An exposed phenylalanine sits on a strand of the S-Ena type endospore appendage from Bacillaceae, with an isoleucine beside it and charged loops nearby. That patch is the target site for a 120-residue nanobody. Every structure and binding outcome here is computed rather than measured, and may be mistaken.

Target sequence: MKVNIPTEMSGPIVCNSTCGNLLLTDQVPSLKIWKARISMDATVTISVFNSAMSTASVRVLVNRNDESPVEFSVPSGNTLSATVDAAESIIVFGIDTGRTEGKYYLEVCFPVICDDKRKKKKINKKNATRNPAIVK

Starting nanobody: QVQLVESGGGLVQAGGSLRLSCAASGFIDRVVVLNWFRRAPGKEREFVAAIQRIDDRTFYTDSVQGRFTISRDHAKNTVSLQMNSLRPEDTAVYYCAAGNDGPGDDLDYWGQGTRVTVSA

Folding the sequences together gives this model.
């Protein structure tokens, strides 16, 4: 298999995934569960499960770089997901007074910018070619 | 991306009322809550009240519950704090703030503040 579009290709795509628990109460009504580094150009897939034991819906807000946010609600007992380009941050919060518990799954994918080695013969961290997925 | 400008501060006698206003501009749909914080002379900044953007659900610190009312004008993108039954201990610089976390957390966007002085 050969690549037919070489000139507009960016460097390789790196993906990293995480998961976690959610507990939202009137005392902790929201959580910022992810925030991008500046100039990350990330595409995220966020999946949120809201337990059937919850008394409120959970709202997911995905902020984007220079674009309108993506928002959606997950009623108790359900899992909903979205894939969002140019993602900057992800916040989950409760819509009504009550308790929500659940889980999230997050995949973050972003391109790695490869520097031209002929132009750079030193550089420790300045190249910004190191990204979080590689360092993990 | 979000800009916040407070107004309405001033000098008022104890027992009086004052209404603060905060004009919000930019991408306010990026934030979860719009808040009022205050900092009294010689003290740390403290949470006063918040309103959740999506459903106007409100939160108050105990010391202002029943005396202060936070509200929004969706058409003008303003947040107001109606302060009644003011006490000398309410004297502070009041800040409008907005962020992605819940009330009382570190927030991404802050105004310059407006001074409120309550005389005995």
């Amino acid at each position: 298999m050969k690549v037919n579009i070489p000139t507009e290709m960016s460097g390789p795509i790196v993906c990293n995934s995480t998961c976690g628990n959610l507990l939202l109460t009137d005392q902790v009504p929201s959580l910022k569960i992810w925030k991008a580094r500046i100039s990350m150009d990330a595409t995220v897939t966020i999946s949120v499960f809201n337990s059937a034991m919850s008394t409120a819906s959970v709202r997911v807000l995905v902020n984007r770089n220079d674009e309108s946010p993506v928002e959606f609600s997950v009623p108790s007992g359900n899992t909903l997901s979205a894939t969002v380009d140019a993602a900057e941050s992800i916040i989950v919060f409760g819509i009504d007074t009550g308790r929500t518990e659940g889980k999230y799954y997050l995949e973050v994918c972003f391109p790695v910018i490869c520097d031209d080695k002929r132009k750079k013969k030193k550089i420790n961290k300045k190249n910004a070619t190191r990204n979080p997925a590689i360092v993990k | 991306q979000v800009q916040l400008v407070e107004s309405g501060g001033g000098l008022v006698q104890a027992g009086g009322s004052l209404r603060l206003s905060c004009a919000a501009s930019g991408f306010i749909d990026r934030v979860v809550v719009l808040n009022w914080f205050r900092r009294a002379p010689g003290k740390e900044r403290e949470f006063v009240a918040a309103i959740q953007r999506i459903d106007d659900r409100t939160f108050y610190t105990d010391s202002v519950q029943g005396r202060f009312t936070i509200s929004r004008d969706h058409a003008k993108n303003t947040v107001s704090l109606q302060m009644n039954s003011l006490r000398p201990e309410d004297t502070a610089v009041y800040y409008c703030a907005a962020g992605n976390d819940g009330p009382g957390d570190d927030l991404d966007y802050w105004g310059q503040g407006t001074r409120v002085t309550v005389s005995a």

Numbering runs sequentially along each chain, with no antibody scheme. Each candidate is built on and compared with the best design so far, initially the starting nanobody.

The binder's Asn100, in CDR3, hydrogen-bonds to the target's Asn63. Is binding better after N100T, or not?

Result: Not. It is predicted to be far worse. No reliable pose emerges, so new contacts cannot be read. Threonine may be too short to make the same bond.

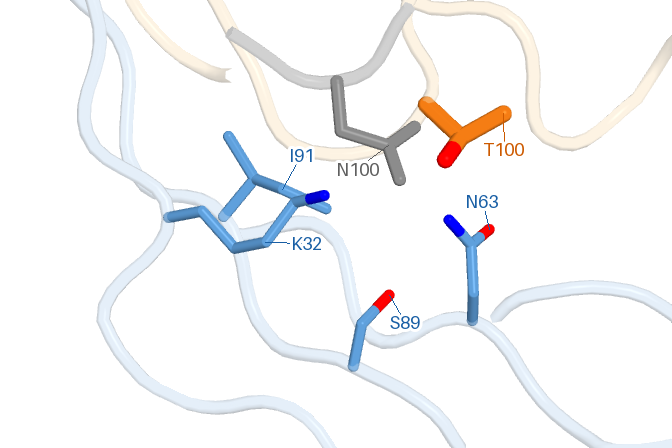
N100T laid onto the earlier pose, with the old side chain gray, the new one orange, and target residues including Asn63 and Ile91 blue. Here and below, any dashes link polar atoms that lie close in one sampled model; the description keeps to bonds found in a majority of the models.

What does N100L, which gives that same partner of the target's Asn63 a nonpolar side chain, do to binding strength?

Result: Predicted strength drops sharply, again without a dependable pose. Leucine is about asparagine's size, so the missing amide may be what matters in this design.

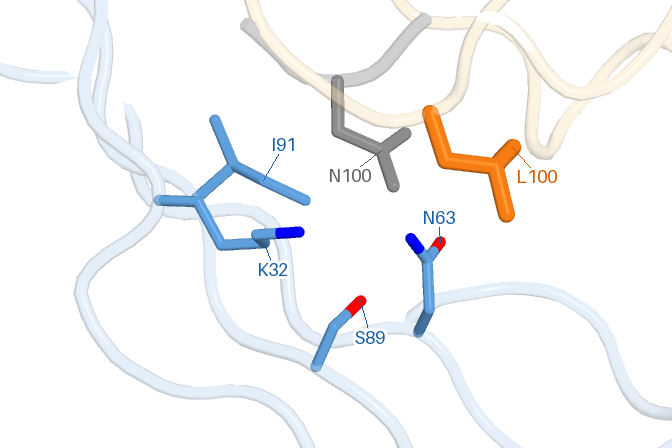
N100L near the target's Lys32, Asn63 and Ile91.

In CDR2, the binder's Gln52 rests against the target's Phe93 and hydrogen-bonds to the backbone of Gly94. How does Q52S compare in affinity?

Result: It falls far short in the prediction, and its placement is uncertain. Serine probably lacks the reach for either contact.

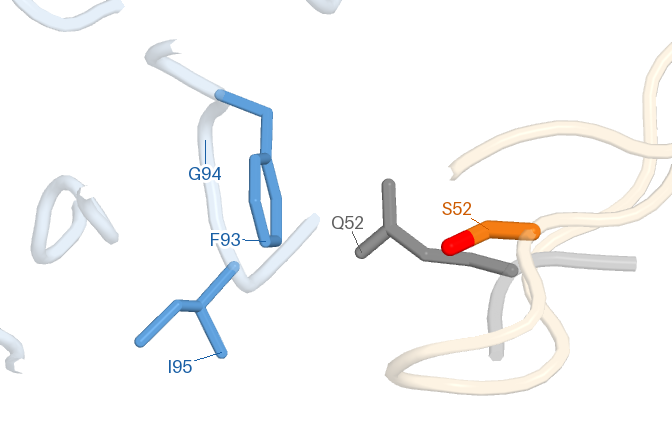
Q52S beside the target's Phe93 and Gly94.

The binder's Arg57, also in CDR2, forms a salt bridge with the target's Asp26, and both touches Asp96 and hydrogen-bonds to its backbone. Does R57Y improve binding?

Result: No, modelled binding is much worse, with no trustworthy pose. Tyrosine lacks the positive charge that likely suits these two aspartates.

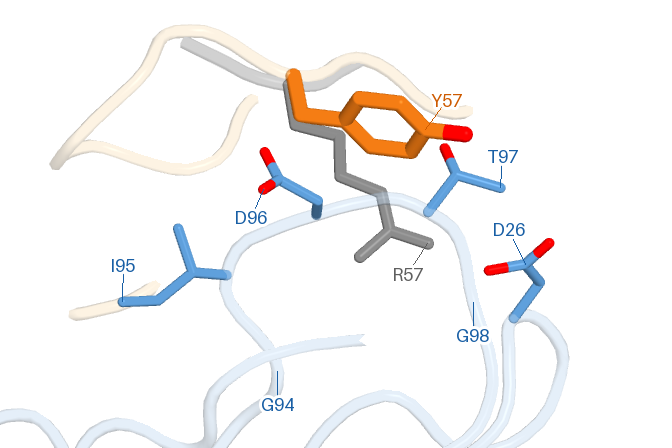
R57Y laid onto the earlier pose, near the target's Asp26 and Asp96.

The binder's Asp55, in CDR2, sits close to another negative charge, the target's Asp96. What is the impact of D55L?

Result: Computed binding strength decreases greatly, and the pose is unresolved. Removing a repulsion ought to help, so the starting contacts don't explain this.

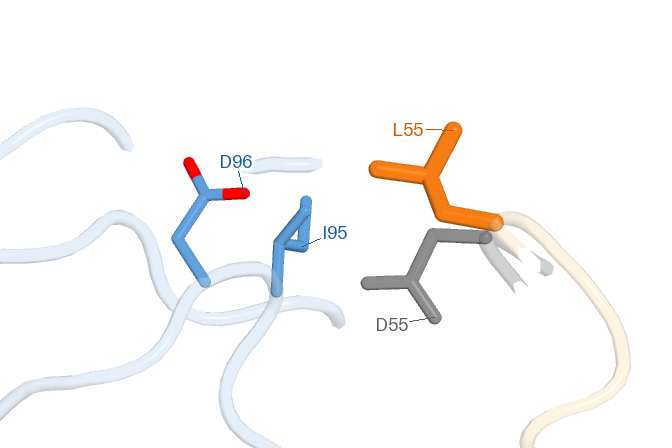
D55L laid onto the earlier pose, beside the target's Ile95 and Asp96.

In CDR1, the binder's Val32 nestles against the target's Ile91 and Phe93. How does V32F measure up?

Result: Its predicted affinity is far lower, and it cannot be placed with confidence. A phenyl ring may be too bulky for this space.

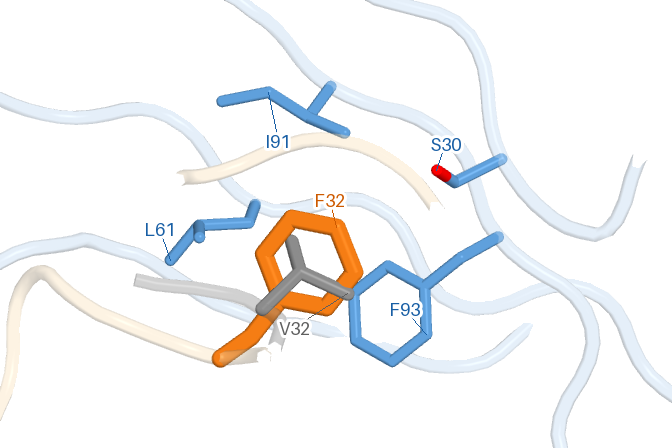
V32F laid onto the earlier pose, near the target's Ile91 and Phe93.

The binder's Asp29, in CDR1, leans on the target's Pro69, while its Gln52 meets the target's Phe93 and Gly94. Is binding better after D29S/Q52S?

Result: No, it is expected to be far worse, and no clear pose appears. Q52S does similar damage alone, so this says little about D29S.

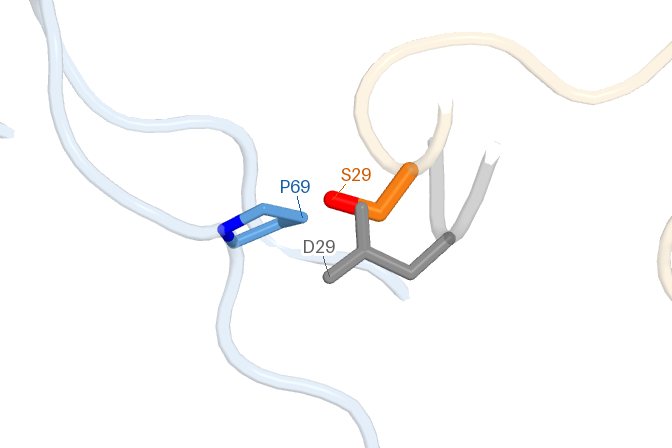
D29S beside the target's Pro69.

The binder's Val33, in CDR1, makes no consistent contact with the target. How does V33Y affect binding strength?

Result: Predicted strength increases greatly, and V33Y is carried forward. Tyr33 only grazes the target's Pro29 and Ser30, but the pose shifts. The binder's Ile54 gains contact with the target's Ile95, while its Val32 leaves the target's Ile91. The benefit may come from the larger side chain reseating the nanobody.

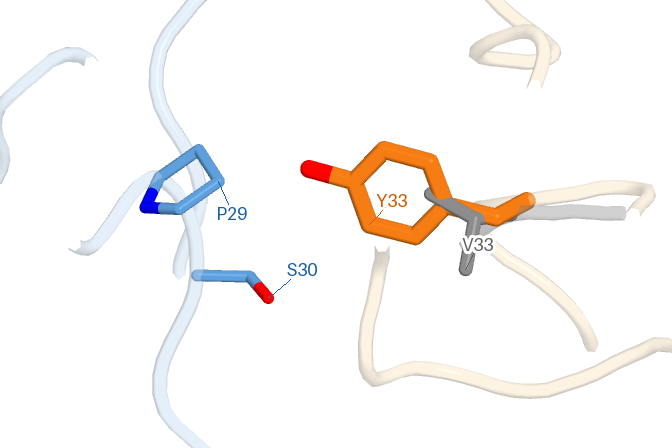
V33Y near the target's Pro29 and Ser30.

In this pose, the binder's Asp101 in CDR3 just brushes the target's Ser30. How does D101G compare with the best design so far?

Result: It outperforms it in computed affinity, and D101G is kept. Gly101 touches Ser30 just as lightly, so contacts don't explain the gain. Extra flexibility or the loss of a charge may help the loop settle.

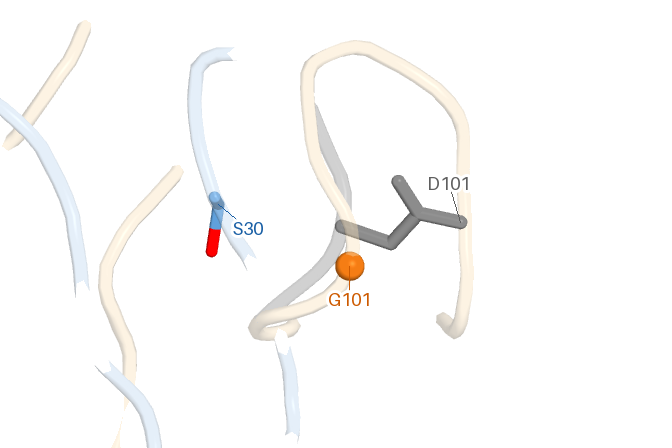
D101G beside the target's Ser30.

The binder's Asp29 now lies against the target's Pro69, near the like-charged Glu71. Its Asp55 hydrogen-bonds to the backbone of the target's Asp96, despite their matching charges. Does D29T/D55V bind better, or not?

Result: Not. Modelled binding is far worse. Thr29 keeps the Pro69 contact, but Val55 loses the hydrogen bond and only skims the target's Ile95. The binder's Ile54 also comes away from the target's Arg59 and Ile95, suggesting that CDR2 is unsettled.

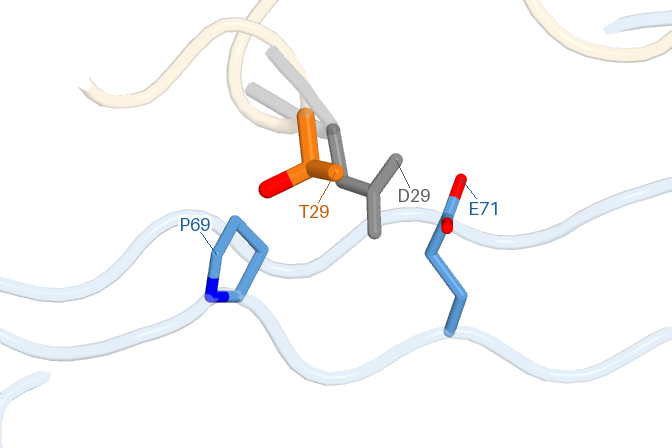
D29T, one mutation of the pair, near the target's Pro69 and Glu71.

What happens to binding strength with D29T alone, changing only the binder's aspartate beside the target's Pro69 and Glu71?

Result: Predicted strength is essentially unaffected, and Asp29 stays. Thr29 lightly touches the target's Leu61, Asn63, Pro69 and Glu71, and the binder's Phe27 gains contact with the target's Asp66. This points to D55V as the likely problem in the pair. Together with D55L, it suggests that a polar group at position 55 is worth more than relief from repulsion.

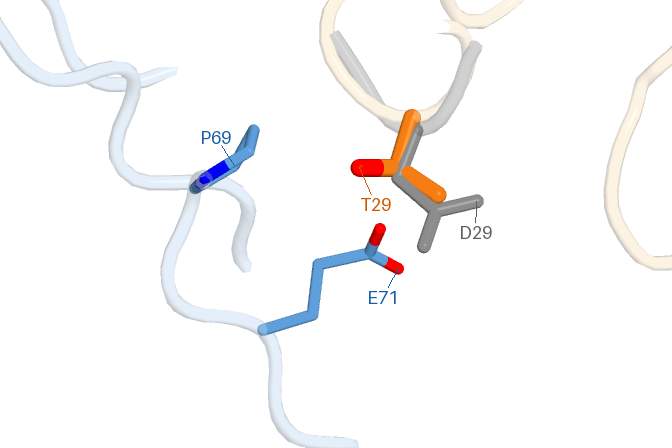
D29T near the target's Pro69 and Glu71.

The binder's Tyr33 now rests on the target's Ser30. How does Y33I compare in affinity?

Result: It falls short in the prediction, so Tyr33 stays. Ile33 makes no lasting target contact. The binder's Ile54 loses the target's Ile95, although its Asp55 and Phe59 pick up Ile95 and Pro29 respectively. Like valine, isoleucine probably cannot span the gap to Ser30.

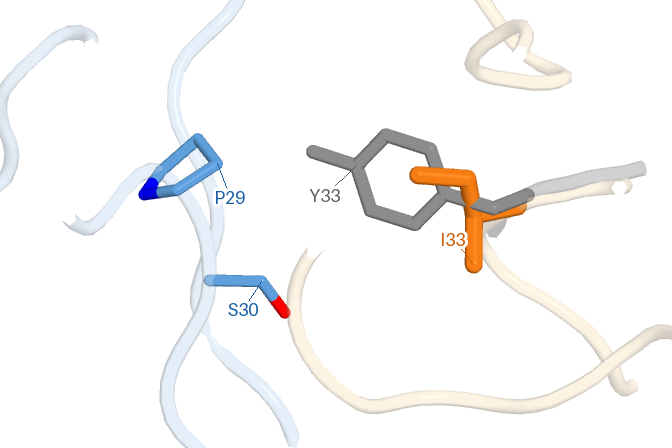
Y33I near the target's Pro29 and Ser30.

The binder's Gly102, in CDR3, makes only glancing contact with the target's Ser30. Is binding better after G102Q?

Result: Not better; it is predicted to be about the same, and Gly102 stays. Gln102 meets the target's Val28 and hydrogen-bonds to the backbone of Ser30. The binder's Tyr33 and Gly101 also gain bonds to Ser30, but its Asn100 loses one, and its Ile54 leaves the target's Arg59. Gains and losses may cancel.

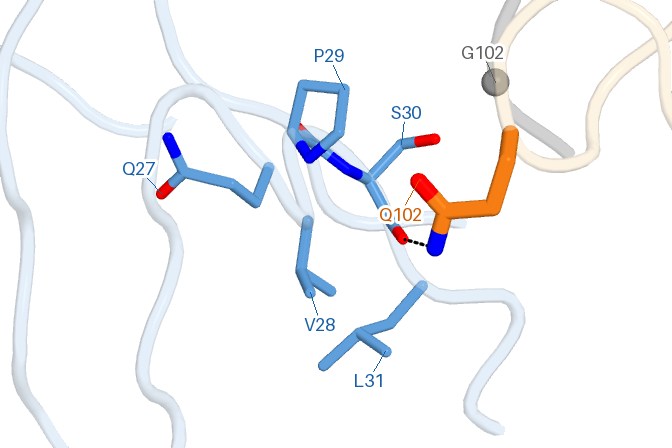
G102Q beside the target's Val28, Pro29 and Ser30.

The binder's Asn100 now lies against the target's Ile91 and bonds to Ser30 through its own backbone. Further along CDR3, Asp106 forms a salt bridge with the target's Lys32. What is the impact of N100T/D106Q?

Result: Computed binding strength increases, and both mutations are kept. Thr100 preserves both contacts, while Gln106 scarcely reaches Lys32. The binder's Phe27 gains the target's Asp66, and its Ile54 loses the target's Arg59. Neither mutation can be credited alone. Threonine may be acceptable here, unlike in the starting design, because position 100 no longer bonds to the target's Asn63.

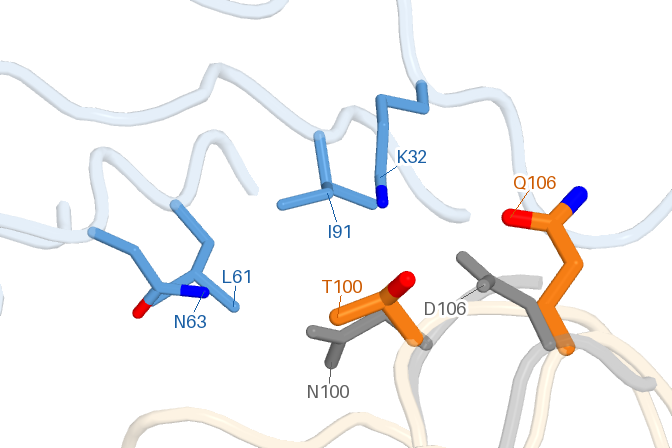
N100T/D106Q among the target's Lys32, Asn63 and Ile91.

The binder's Arg30, in CDR1, touches the target's Asn63 and Pro69 and bonds to Asn63 through its own backbone. It also hydrogen-bonds to the backbone of the target's Arg64 and forms a salt bridge with Glu88. How does R30Q compare with the best design so far?

Result: Its predicted affinity is lower, so Arg30 stays. Gln30 retains the Asn63 and Pro69 contacts but loses Arg64 and Glu88, which probably need arginine's length and charge.

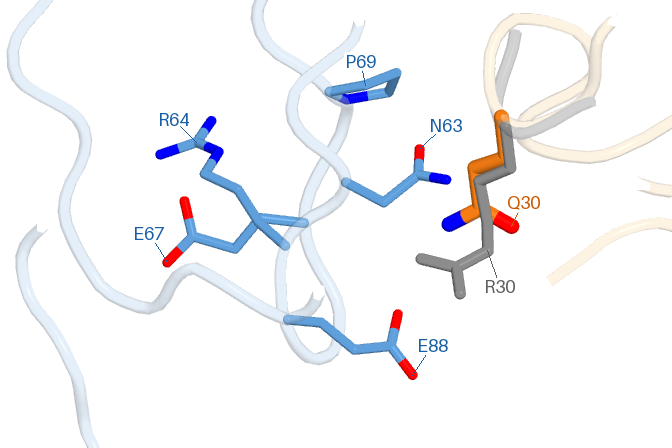
R30Q among the target's Asn63, Arg64, Pro69 and Glu88.

The best design overall carries V33Y/N100T/D101G/D106Q. It has a confidently modelled interface and is predicted to bind far better than the starting nanobody.

Final sequence: QVQLVESGGGLVQAGGSLRLSCAASGFIDRVVYLNWFRRAPGKEREFVAAIQRIDDRTFYTDSVQGRFTISRDHAKNTVSLQMNSLRPEDTAVYYCAAGTGGPGDQLDYWGQGTRVTVSA

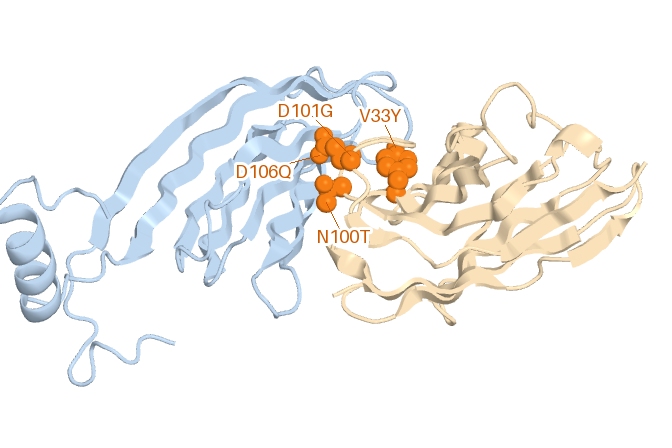
The whole final complex, with the target pale blue, the binder pale orange, and side chains that differ from the start as orange spheres.

So what does this target want? The predictions favor a binder that covers the target's Phe93 with compact hydrophobic residues, Val32 and Ile54, plus a Gln52 long enough to reach the neighboring backbone. Around that center, they favor arginines facing acids: the binder's Arg30 and Arg57 pair with the target's Glu88 and Asp26. Its Arg53 pairs with the target's Glu71, although neither Arg53 nor Ile54 is varied here.

They also favor tyrosine at binder position 33, glycine at 101 and a hydrogen-bonding aspartate at 55. Thr100, against the target's Ile91, is favored together with Gln106 once Tyr33 and Gly101 are present. Threonine at 29 and glutamine at 102 are tolerated without predicted gain.

The changes to avoid, on these predictions, are a bulky ring at 32, a branched aliphatic residue at 33 or 55, a short side chain at 52, and the loss of arginine at 30 or 57. Replacing Asn100 is also disfavored while it still bonds to the target's Asn63, so that position is best judged in the pose at hand.